# Mutating an antibody Fv against DinB

The target is the bacterial damage-inducible protein DinB, possibly a single domain of it.

Target sequence: MNKLIERLDKAFSLTEDLVNGLTIQELALTLGDLPSNIIGEQVWCIVGARESYLQAIIHNEWIGFSCSLNDLSSHSSVMDSLETSSRSLMENIQSVELNDTQTDFLFTLLEHEVMHHGQLIRYMYGNKLTFPESWTKRYTV

Starting Fv: VH: QVQLVQSGAEVKKPGASVKVSCKAFGYTSTNSMVHWVRQAPGQGLEWVGWIILSDGSTNYAQKFQGRVTMTRDTSISTAYMELSRLRSDDTAVYYCARKKGAKTLEYIWGQGTMVTVSS VL: DIQMTQSPSSVSASVGDRVTIACRASHVVGSYLNWYQQRPGKAPQLLIYAASSLASGVPSRFSGSGSGTDFTLTINSLQPEDFATYYCQQYYFIQWTFGGGTKLEIK

A model of the two together, with the target as the first chain:
């Protein structure tokens, strides 16, 4: 459990580092000429997954995807959503003994966020954007 | 129609234990946390903890750690809350609460069990 | 620890009045907020779930609004049977928290 929580915290911090280093204009970028959503929508999915898997843990069952981030045109709104979703999850789990079902939701959340990191690497290269130092240390970028 | 029926009122002396039951009727889902909430006379609602019926896992409010034990018997769809080393300020009505069903946010409550602790 | 603060702690009103009760969470709870009515000597009864959804059998004079941290229960055209104590409750966090209650007294 402590290692899983540590890995989630690292993944959450990496997402914050990446988005903090992007401008609001850069959050609107697609993957070049390929059909894609925008970077901001990747982040929207990250926030929604954090919130939705927290609710699954609280209710001990998956109750569907939802996301409270509704303003992708405000960098501060995006950052506030990342920070709030991270804090809410950590505050709920750090002092509670979780069962196997709840722990499986946390593993799924970690997998989901790291999968989005893999996608975001393609967006960053496709738009010739600079990675923050934490990403060059964590990933081969 | 889902329903929660609790055991009857109890009168206990300080230092004793009490075990309250909560039987569920009409449920088809294997999911749910059963929450326990108490209310001292003239006071507000206070969360005690929860138990998950499928695996018996529990979470207790810090105030009750070491004195409360929640168990269940899935063969009769019943959750239990046992409070030990009773003292006069444990006098309260004890309620169980549970979601109406899967994928709903609506909760139903048992009728309450009055526990009186007096010397 | 998440705190739920209700205001006012009590209110006196006449039949037919509009009454508004506020609930503030110390942390964002989204729309995961219930309102309960408790008449003297009775179990709490769910009025509003998910911040704004009426529970089964609840009269339409009750309504809930708000999201995030600030929530409101409104009773339009107060009736004699509405004399009760009202509680908000968050269920966004794994441990439940209730507000301190608002006692509604009918003049």
């Amino acid at each position: 459990m402590n290692k899983l929580i540590e890995r989630l915290d690292k993944a959450f911090s990496l997402t914050e580092d990446l988005v903090n280093g992007l401008t609001i204009q850069e959050l609107a970028l697609t993957l070049g000429d390929l059909p894609s959503n925008i970077i901001g929508e990747q982040v929207w999915c990250i926030v929604g997954a954090r919130e939705s898997y927290l609710q699954a843990i609280i209710h001990n069952e998956w109750i569907g995807f939802s996301c409270s981030l509704n303003d992708l045109s405000s960098h501060s709104s995006v950052m506030d959503s990342l920070e709030t979703s991270s804090r809410s999850l950590m505050e709920n789990i750090q002092s509670v003994e979780l069962n196997d079902t709840q722990t499986d939701f946390l593993f799924t959340l970690l997998e989901h966020e790291v999968m989005h990191h893999g996608q975001l690497i393609r967006y960053m290269y496709g738009n010739k954007l600079t990675f923050p130092e934490s990403w060059t240390k964590r990933y081969t970028v | 129609q889902v329903q929660l029926v609790q055991s009857g009122a109890e009168v206990k002396k300080p230092g004793a234990s009490v075990k309250v039951s909560c039987k569920a009727f009409g449920y088809t889902s294997t999911n749910s946390m059963v929450h326990w909430v108490r209310q001292a006379p003239g006071q507000g609602l206070e969360w005690v903890g929860w138990i998950i019926l499928s695996d018996g896992s529990t979470n207790y409010a810090q105030k009750f750690q070491g004195r409360v034990t929640m168990t269940r018997d899935t063969s009769i769809s019943t959750a239990y809350m046992e409070l030990s080393r009773l003292r006069s300020d444990d006098t309260a009505v004890y309620y169980c609460a549970r979601k109406k069903g899967a994928k709903t946010l609506e909760y139903i409550w048992g009728q309450g069990t009055m526990v009186t602790v007096s010397s | 620890d998440i705190q739920m603060t209700q205001s006012p702690s009590s209110v006196s009103a006449s039949v037919g009045d509009r009454v508004t009760i506020a609930c503030r969470a110390s942390h964002v709870v989204g729309s995961y907020l219930n309102w309960y009515q408790q008449r003297p000597g009775k179990a709490p009864q769910l009025l509003i779930y998910a911040a704004s959804s009426l529970a089964s059998g609840v009269p339409s004079r009750f309504s809930g609004s708000g999201s995030g941290t600030d929530f409101t229960l409104t009773i339009n055209s107060l009736q004699p049977e509405d004399f009760a104590t009202y509680y908000c409750q968050q269920y966004y966090f794994i441990q439940w928290t209730f507000g301190g209650g608002t006692k509604l007294e009918i003049k």

The site spans helices and loops in two main stretches of DinB, one around Ile58, His59 and Glu61, the other from Ser88 to Asn99. Antibody residues are marked VH or VL and numbered sequentially along each chain. All structures and effects on binding are computed rather than measured. Each mutant is made from and compared with the incumbent, the best design so far.

## VH S57G

VH S57G is expected to be a weaker binder than the starting Fv. In CDR-H2, the serine hydrogen-bonds to DinB Asn99. The mutant cannot be placed reliably, but glycine offers that loop no side chain and may also loosen the CDR.

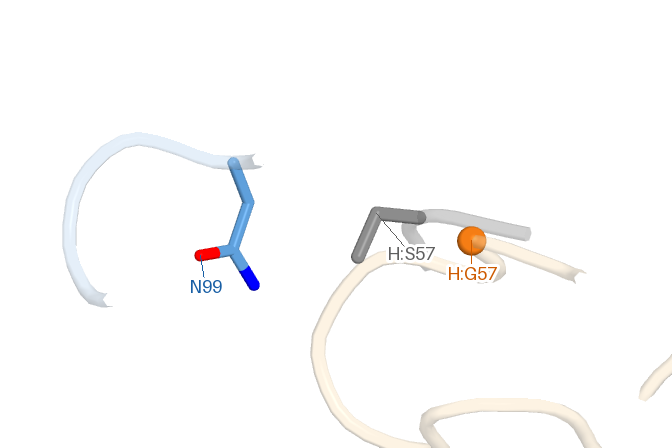
VH S57G beside DinB Asn99, with the old side chain gray, the new one orange and the target blue. In every panel, a dashed line is a polar contact in that particular model; the discussion ignores those that don't recur across predictions.

## VH S57R and VH A102D

Pairing VH S57R with VH A102D also gives a weaker predicted binder, with no dependable pose. The hydroxyl that bonds to DinB Asn99 is gone, and a CDR-H3 alanine that grazes DinB Glu61 becomes an acid. Charge repulsion is plausible, though either mutation could be responsible.

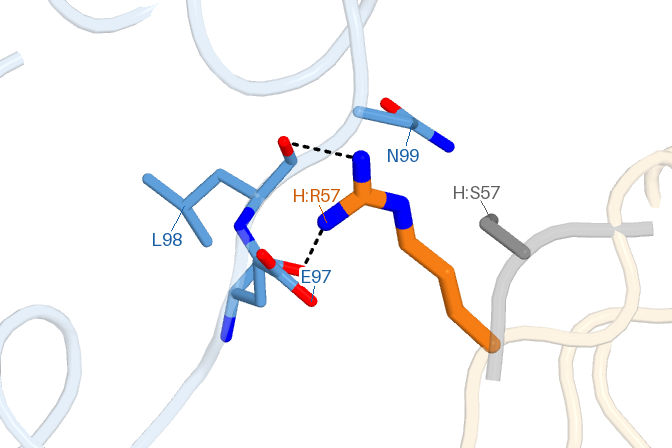
VH S57R near DinB Glu97, Leu98 and Asn99.

## VL I94A

With VL I94A, the Fv is expected to bind more weakly. This CDR-L3 isoleucine rests against DinB Ile58 and Val96, while its backbone hydrogen-bonds to DinB Asn92. The mutant's placement is uncertain, but alanine could still make a backbone bond, so lost hydrophobic bulk is the likelier cause.

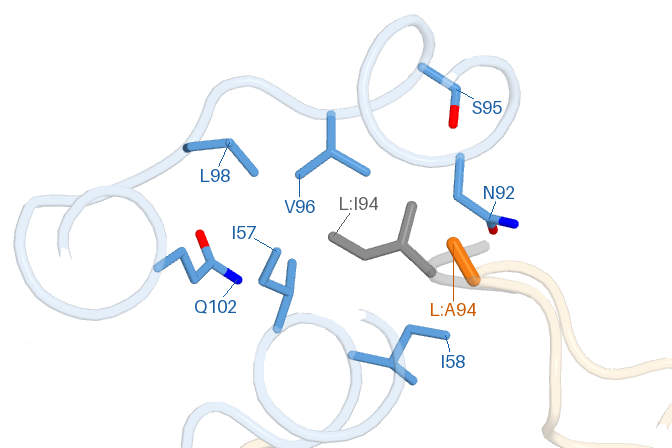
VL I94A among DinB residues including Ile58, Asn92 and Val96.

## VH N31D and VH S57G

A weaker binder is expected from VH N31D with VH S57G. The CDR-H1 asparagine touches and hydrogen-bonds to DinB Glu61, which an aspartate would tend to repel. The complex is not modelled with confidence, and since VH S57G is unfavorable alone, the aspartate's share is unknown.

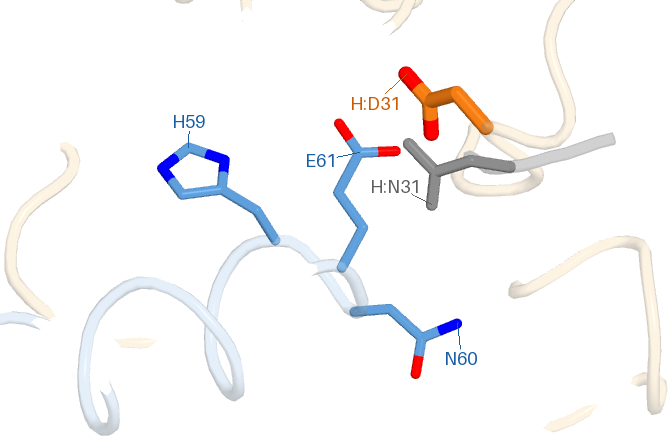
VH N31D beside DinB His59, Asn60 and Glu61.

## VH S57D and VH L105N

The mutant carrying VH S57D and VH L105N is predicted to bind more weakly. It replaces both the serine bonded to DinB Asn99 and the CDR-H3 leucine lying against DinB His59. A polar amide may cover that ring poorly, but there is no trustworthy pose, and the two effects cannot be separated.

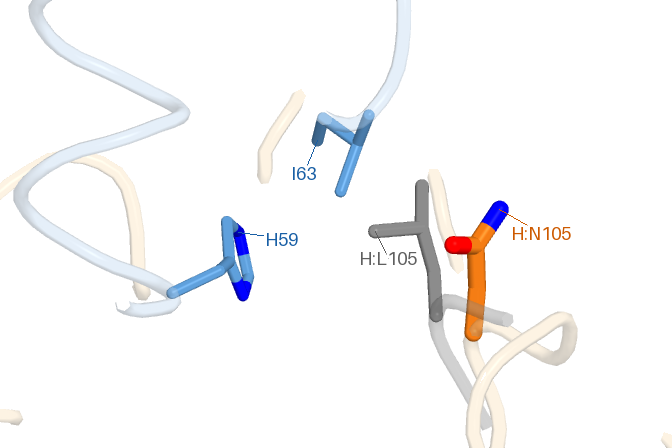
VH L105N, laid onto the incumbent's pose, near DinB His59 and Ile63.

## VH K99T and VL Y32L

Together, VH K99T and VL Y32L lower the expected binding strength. In the incumbent, the CDR-H3 lysine forms a salt bridge with DinB Glu61, and the CDR-L1 tyrosine leans on DinB Gln55. The new contacts are uncertain, but threonine lacks the charge and leucine the aromatic ring, and either loss could matter.

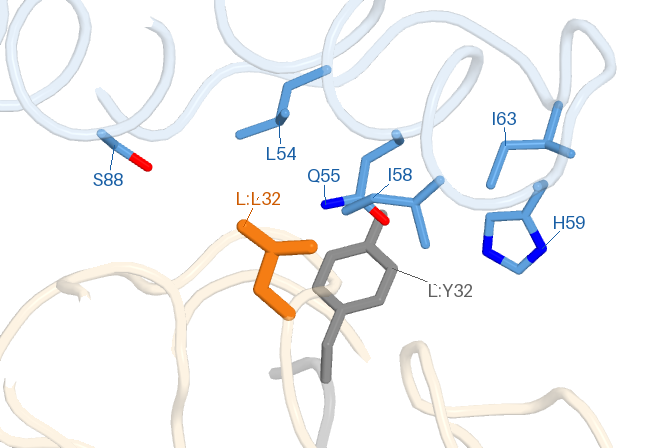
VL Y32L with nearby DinB residues, including Gln55, His59 and Ile63.

## VL Y92T

VL Y92T is expected to bind about as well as the incumbent. The CDR-L3 tyrosine lies against DinB Leu54 and Ser88, whereas threonine only skims that region. Meanwhile VL Tyr32 gains a hydrogen bond to DinB Ser66, which may compensate. The mutation is not kept.

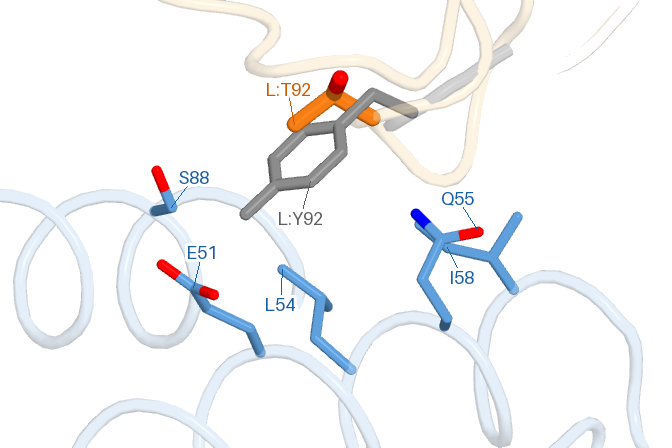
VL Y92T facing DinB Glu51, Leu54, Gln55, Ile58 and Ser88.

## VL F93K

The prediction for VL F93K is a weaker binder, so the starting Fv remains the incumbent. In CDR-L3, the phenylalanine sits against DinB Asn92. A flexible, charged lysine probably replaces that flat surface poorly, although the mutant has no reliable placement to confirm it.

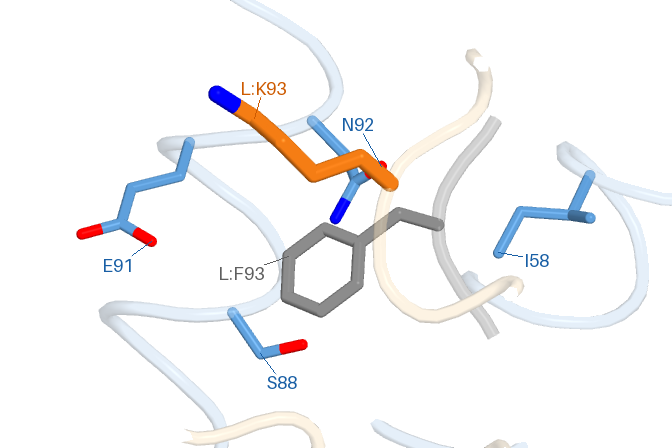
VL F93K near DinB Ile58, Ser88, Glu91 and Asn92.

## VL G30I

VL G30I is expected to be a stronger binder and becomes the incumbent. The CDR-L1 glycine makes no consistent contact, while isoleucine reaches DinB Glu51 and Ser68, probably burying additional surface. Elsewhere, VH Lys99 settles against DinB His59, and VL Ile94 trades its packing against DinB Ile58 for packing against DinB Asn92.

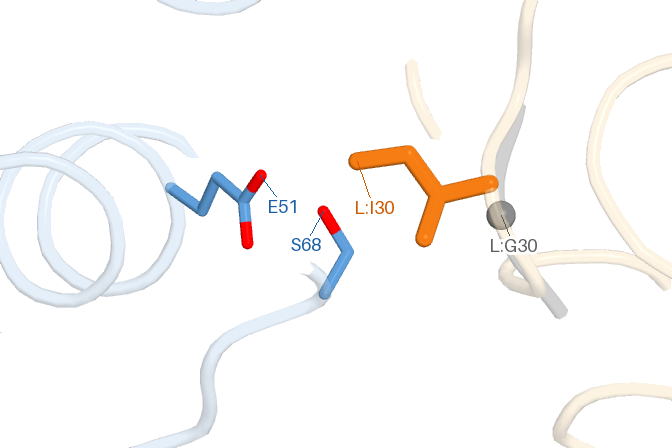
VL G30I beside DinB Glu51 and Ser68.

## VL Y91D

A much stronger binder is expected from VL Y91D, which is carried forward. The CDR-L3 tyrosine presses against DinB His59, whereas aspartate only brushes DinB Gln55, Ile58 and His59. These contacts do not explain the gain. The smaller residue may relieve crowding around the histidine, or its charge may suit that neighborhood.

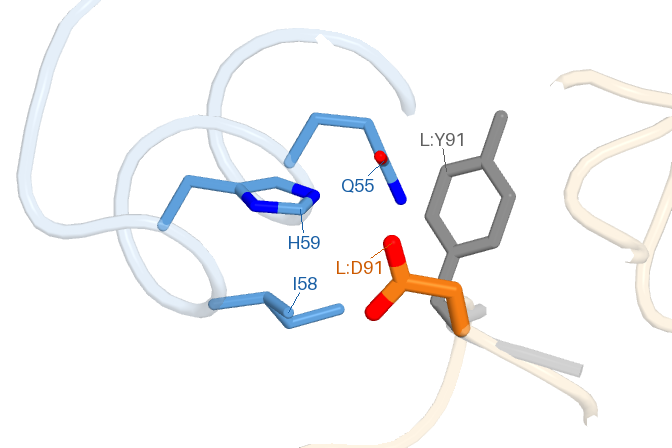
VL Y91D with DinB Gln55, Ile58 and His59.

## VL I30T and VL Y92W

Combining VL I30T with VL Y92W yields a weaker predicted binder. Tryptophan keeps the tyrosine's contacts, adds DinB Glu51 and Gln55, and hydrogen-bonds to DinB Ser88, while VH Met33 picks up DinB Ile58. Threonine, however, nearly lets go of DinB Glu51 and Ser68. That loss may outweigh the additions, or the indole may fit less comfortably than its contacts suggest.

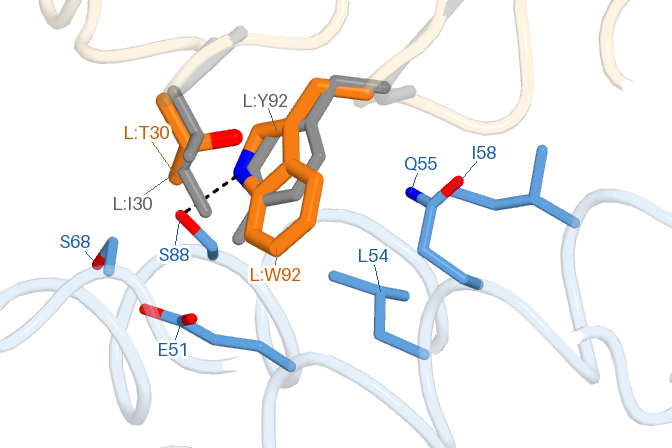
VL Y92W and VL I30T among DinB residues including Glu51, Leu54, Ser68 and Ser88.

## VH L105K

VH L105K is expected to be a far weaker binder. The incumbent's leucine covers DinB His59 and Ile63, but lysine retains only a glancing contact with the latter. DinB His59 also loses its packing with VH Lys99 and its hydrogen bond with VH Tyr107, and the VL Tyr92 backbone loses its bond to DinB Asn92. A nonpolar residue here seems to organize the surrounding interface, consistent with the earlier asparagine mutant.

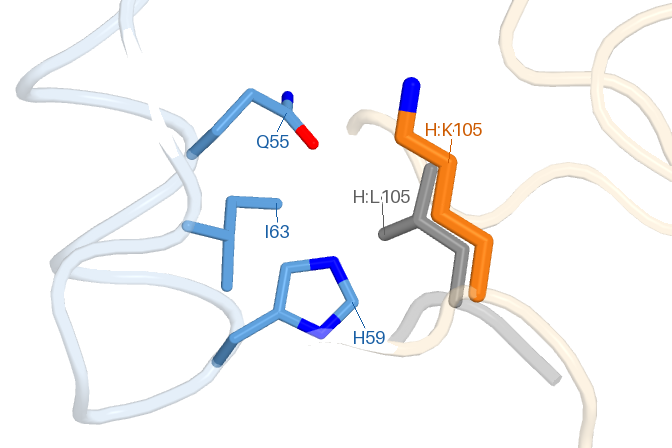
VH L105K near DinB Gln55, His59 and Ile63.

## VH I52F

Predicted binding falls sharply with VH I52F. Both side chains contact DinB Asn60 from CDR-H2, but the mutant loses the hydrogen bond between VH Asp55 and DinB Asn99. The larger, rigid ring probably nudges the loop out of position.

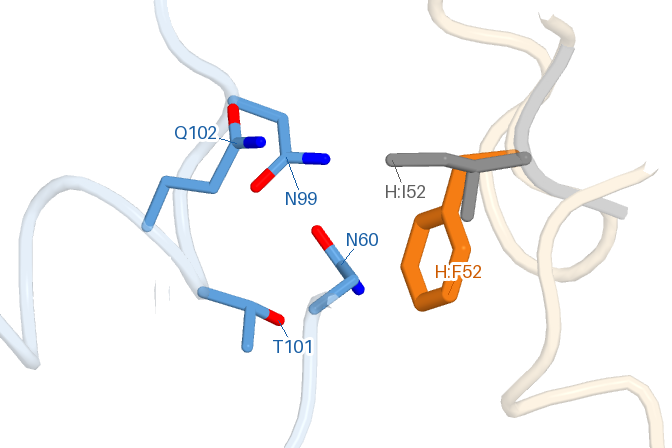
VH I52F with DinB Asn60, Asn99, Thr101 and Gln102.

## VL Y92N

VL Y92N gives a much weaker expected binder. The tyrosine contacts DinB Leu54 and Ser88 and bonds through its backbone to DinB Asn92, while the mutant cannot be positioned with confidence. Losing the ring is not a full explanation, because threonine is tolerated in the starting Fv. Asparagine may be too polar for this patch, or the tyrosine may matter more once VL Ile30 and VL Asp91 are present.

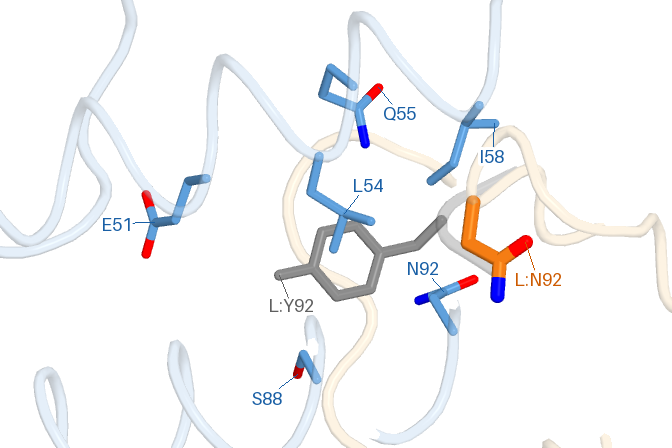
VL Y92N, laid onto the incumbent's pose, near DinB residues including Leu54, Ser88 and Asn92.

## VH S57L and VL F93Y

With VH S57L and VL F93Y, the Fv is expected to be a stronger binder, and both mutations are kept. Leucine exchanges the serine's hydrogen bond for packing along DinB Glu97, Leu98 and Asn99, so that bond appears replaceable. Tyrosine preserves the ring's contact with DinB Asn92 and adds a hydrogen bond to DinB Glu91. Both changes look useful, but neither is tested alone.

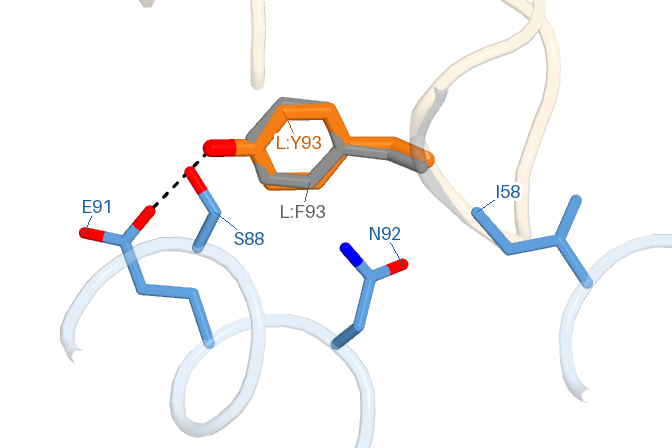
VL F93Y beside DinB Ile58, Ser88, Glu91 and Asn92.

## VH G101I and VL D91Y

VH G101I with VL D91Y is predicted to be a far weaker binder. In CDR-H3, isoleucine loses the glycine's faint contact with DinB Glu61. The restored tyrosine meets DinB His59 again, while VH Leu105 comes off that histidine and VL Tyr92 loses its backbone bond to DinB Asn92, although VL Ile30 gains contact with DinB Ser68. This fits the idea that tyrosine crowds the histidine, but the VH mutation may contribute too.

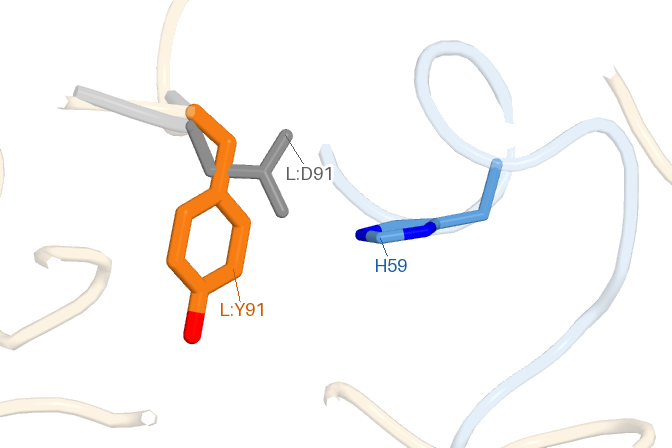
VL D91Y beside DinB His59.

## The resulting Fv and what DinB asks of a binder

The best design carries VH S57L with VL G30I, Y91D and F93Y. It is expected to be a much stronger binder than the starting Fv, and its interface is modelled with confidence.

Final Fv: VH: QVQLVQSGAEVKKPGASVKVSCKAFGYTSTNSMVHWVRQAPGQGLEWVGWIILSDGLTNYAQKFQGRVTMTRDTSISTAYMELSRLRSDDTAVYYCARKKGAKTLEYIWGQGTMVTVSS VL: DIQMTQSPSSVSASVGDRVTIACRASHVVISYLNWYQQRPGKAPQLLIYAASSLASGVPSRFSGSGSGTDFTLTINSLQPEDFATYYCQQDYYIQWTFGGGTKLEIK

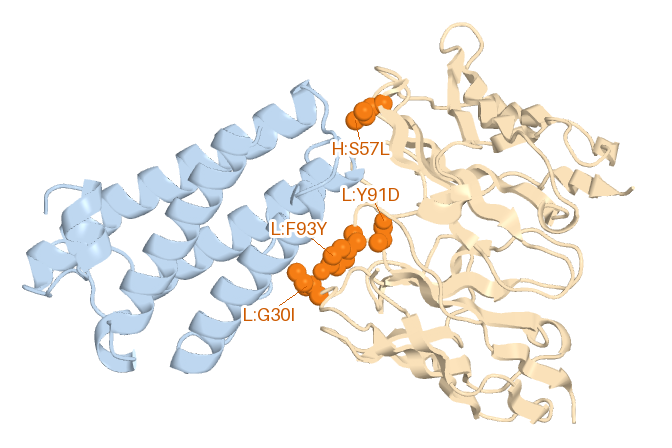
The final complex, with DinB pale blue, the Fv pale orange and side chains that differ from the start as orange spheres.

The predictions favor an interface centered on DinB His59 and Glu61. VH Lys99 engages both and supplies the positive charge for the salt bridge, VH Leu105 gives the histidine nonpolar cover, and VH Tyr107 hydrogen-bonds to it. Nearby, VL position 91 does much better with a small aspartate than with tyrosine.

Around that center, they favor aliphatic side chains: VL Ile30 at DinB Glu51, VL Ile94 at DinB Val96 and VH Ile52 at DinB Asn60, with VH Asp55 bonded to DinB Asn99. VL Tyr92 suits the patch formed by DinB Leu54 and Ser88. VH Leu57 along the DinB Glu97 to Asn99 loop and VL Tyr93 at DinB Glu91 are favored as a pair.

They disfavor lysine at VH 105 or VL 93, added aromatic bulk at VH 52 or VL 91, asparagine at VL 92, and trimming the side chain at VH 57 or VL 94. Extra contacts alone do not ensure stronger predicted binding, so each side chain is best judged also by what happens to its neighbors' interactions.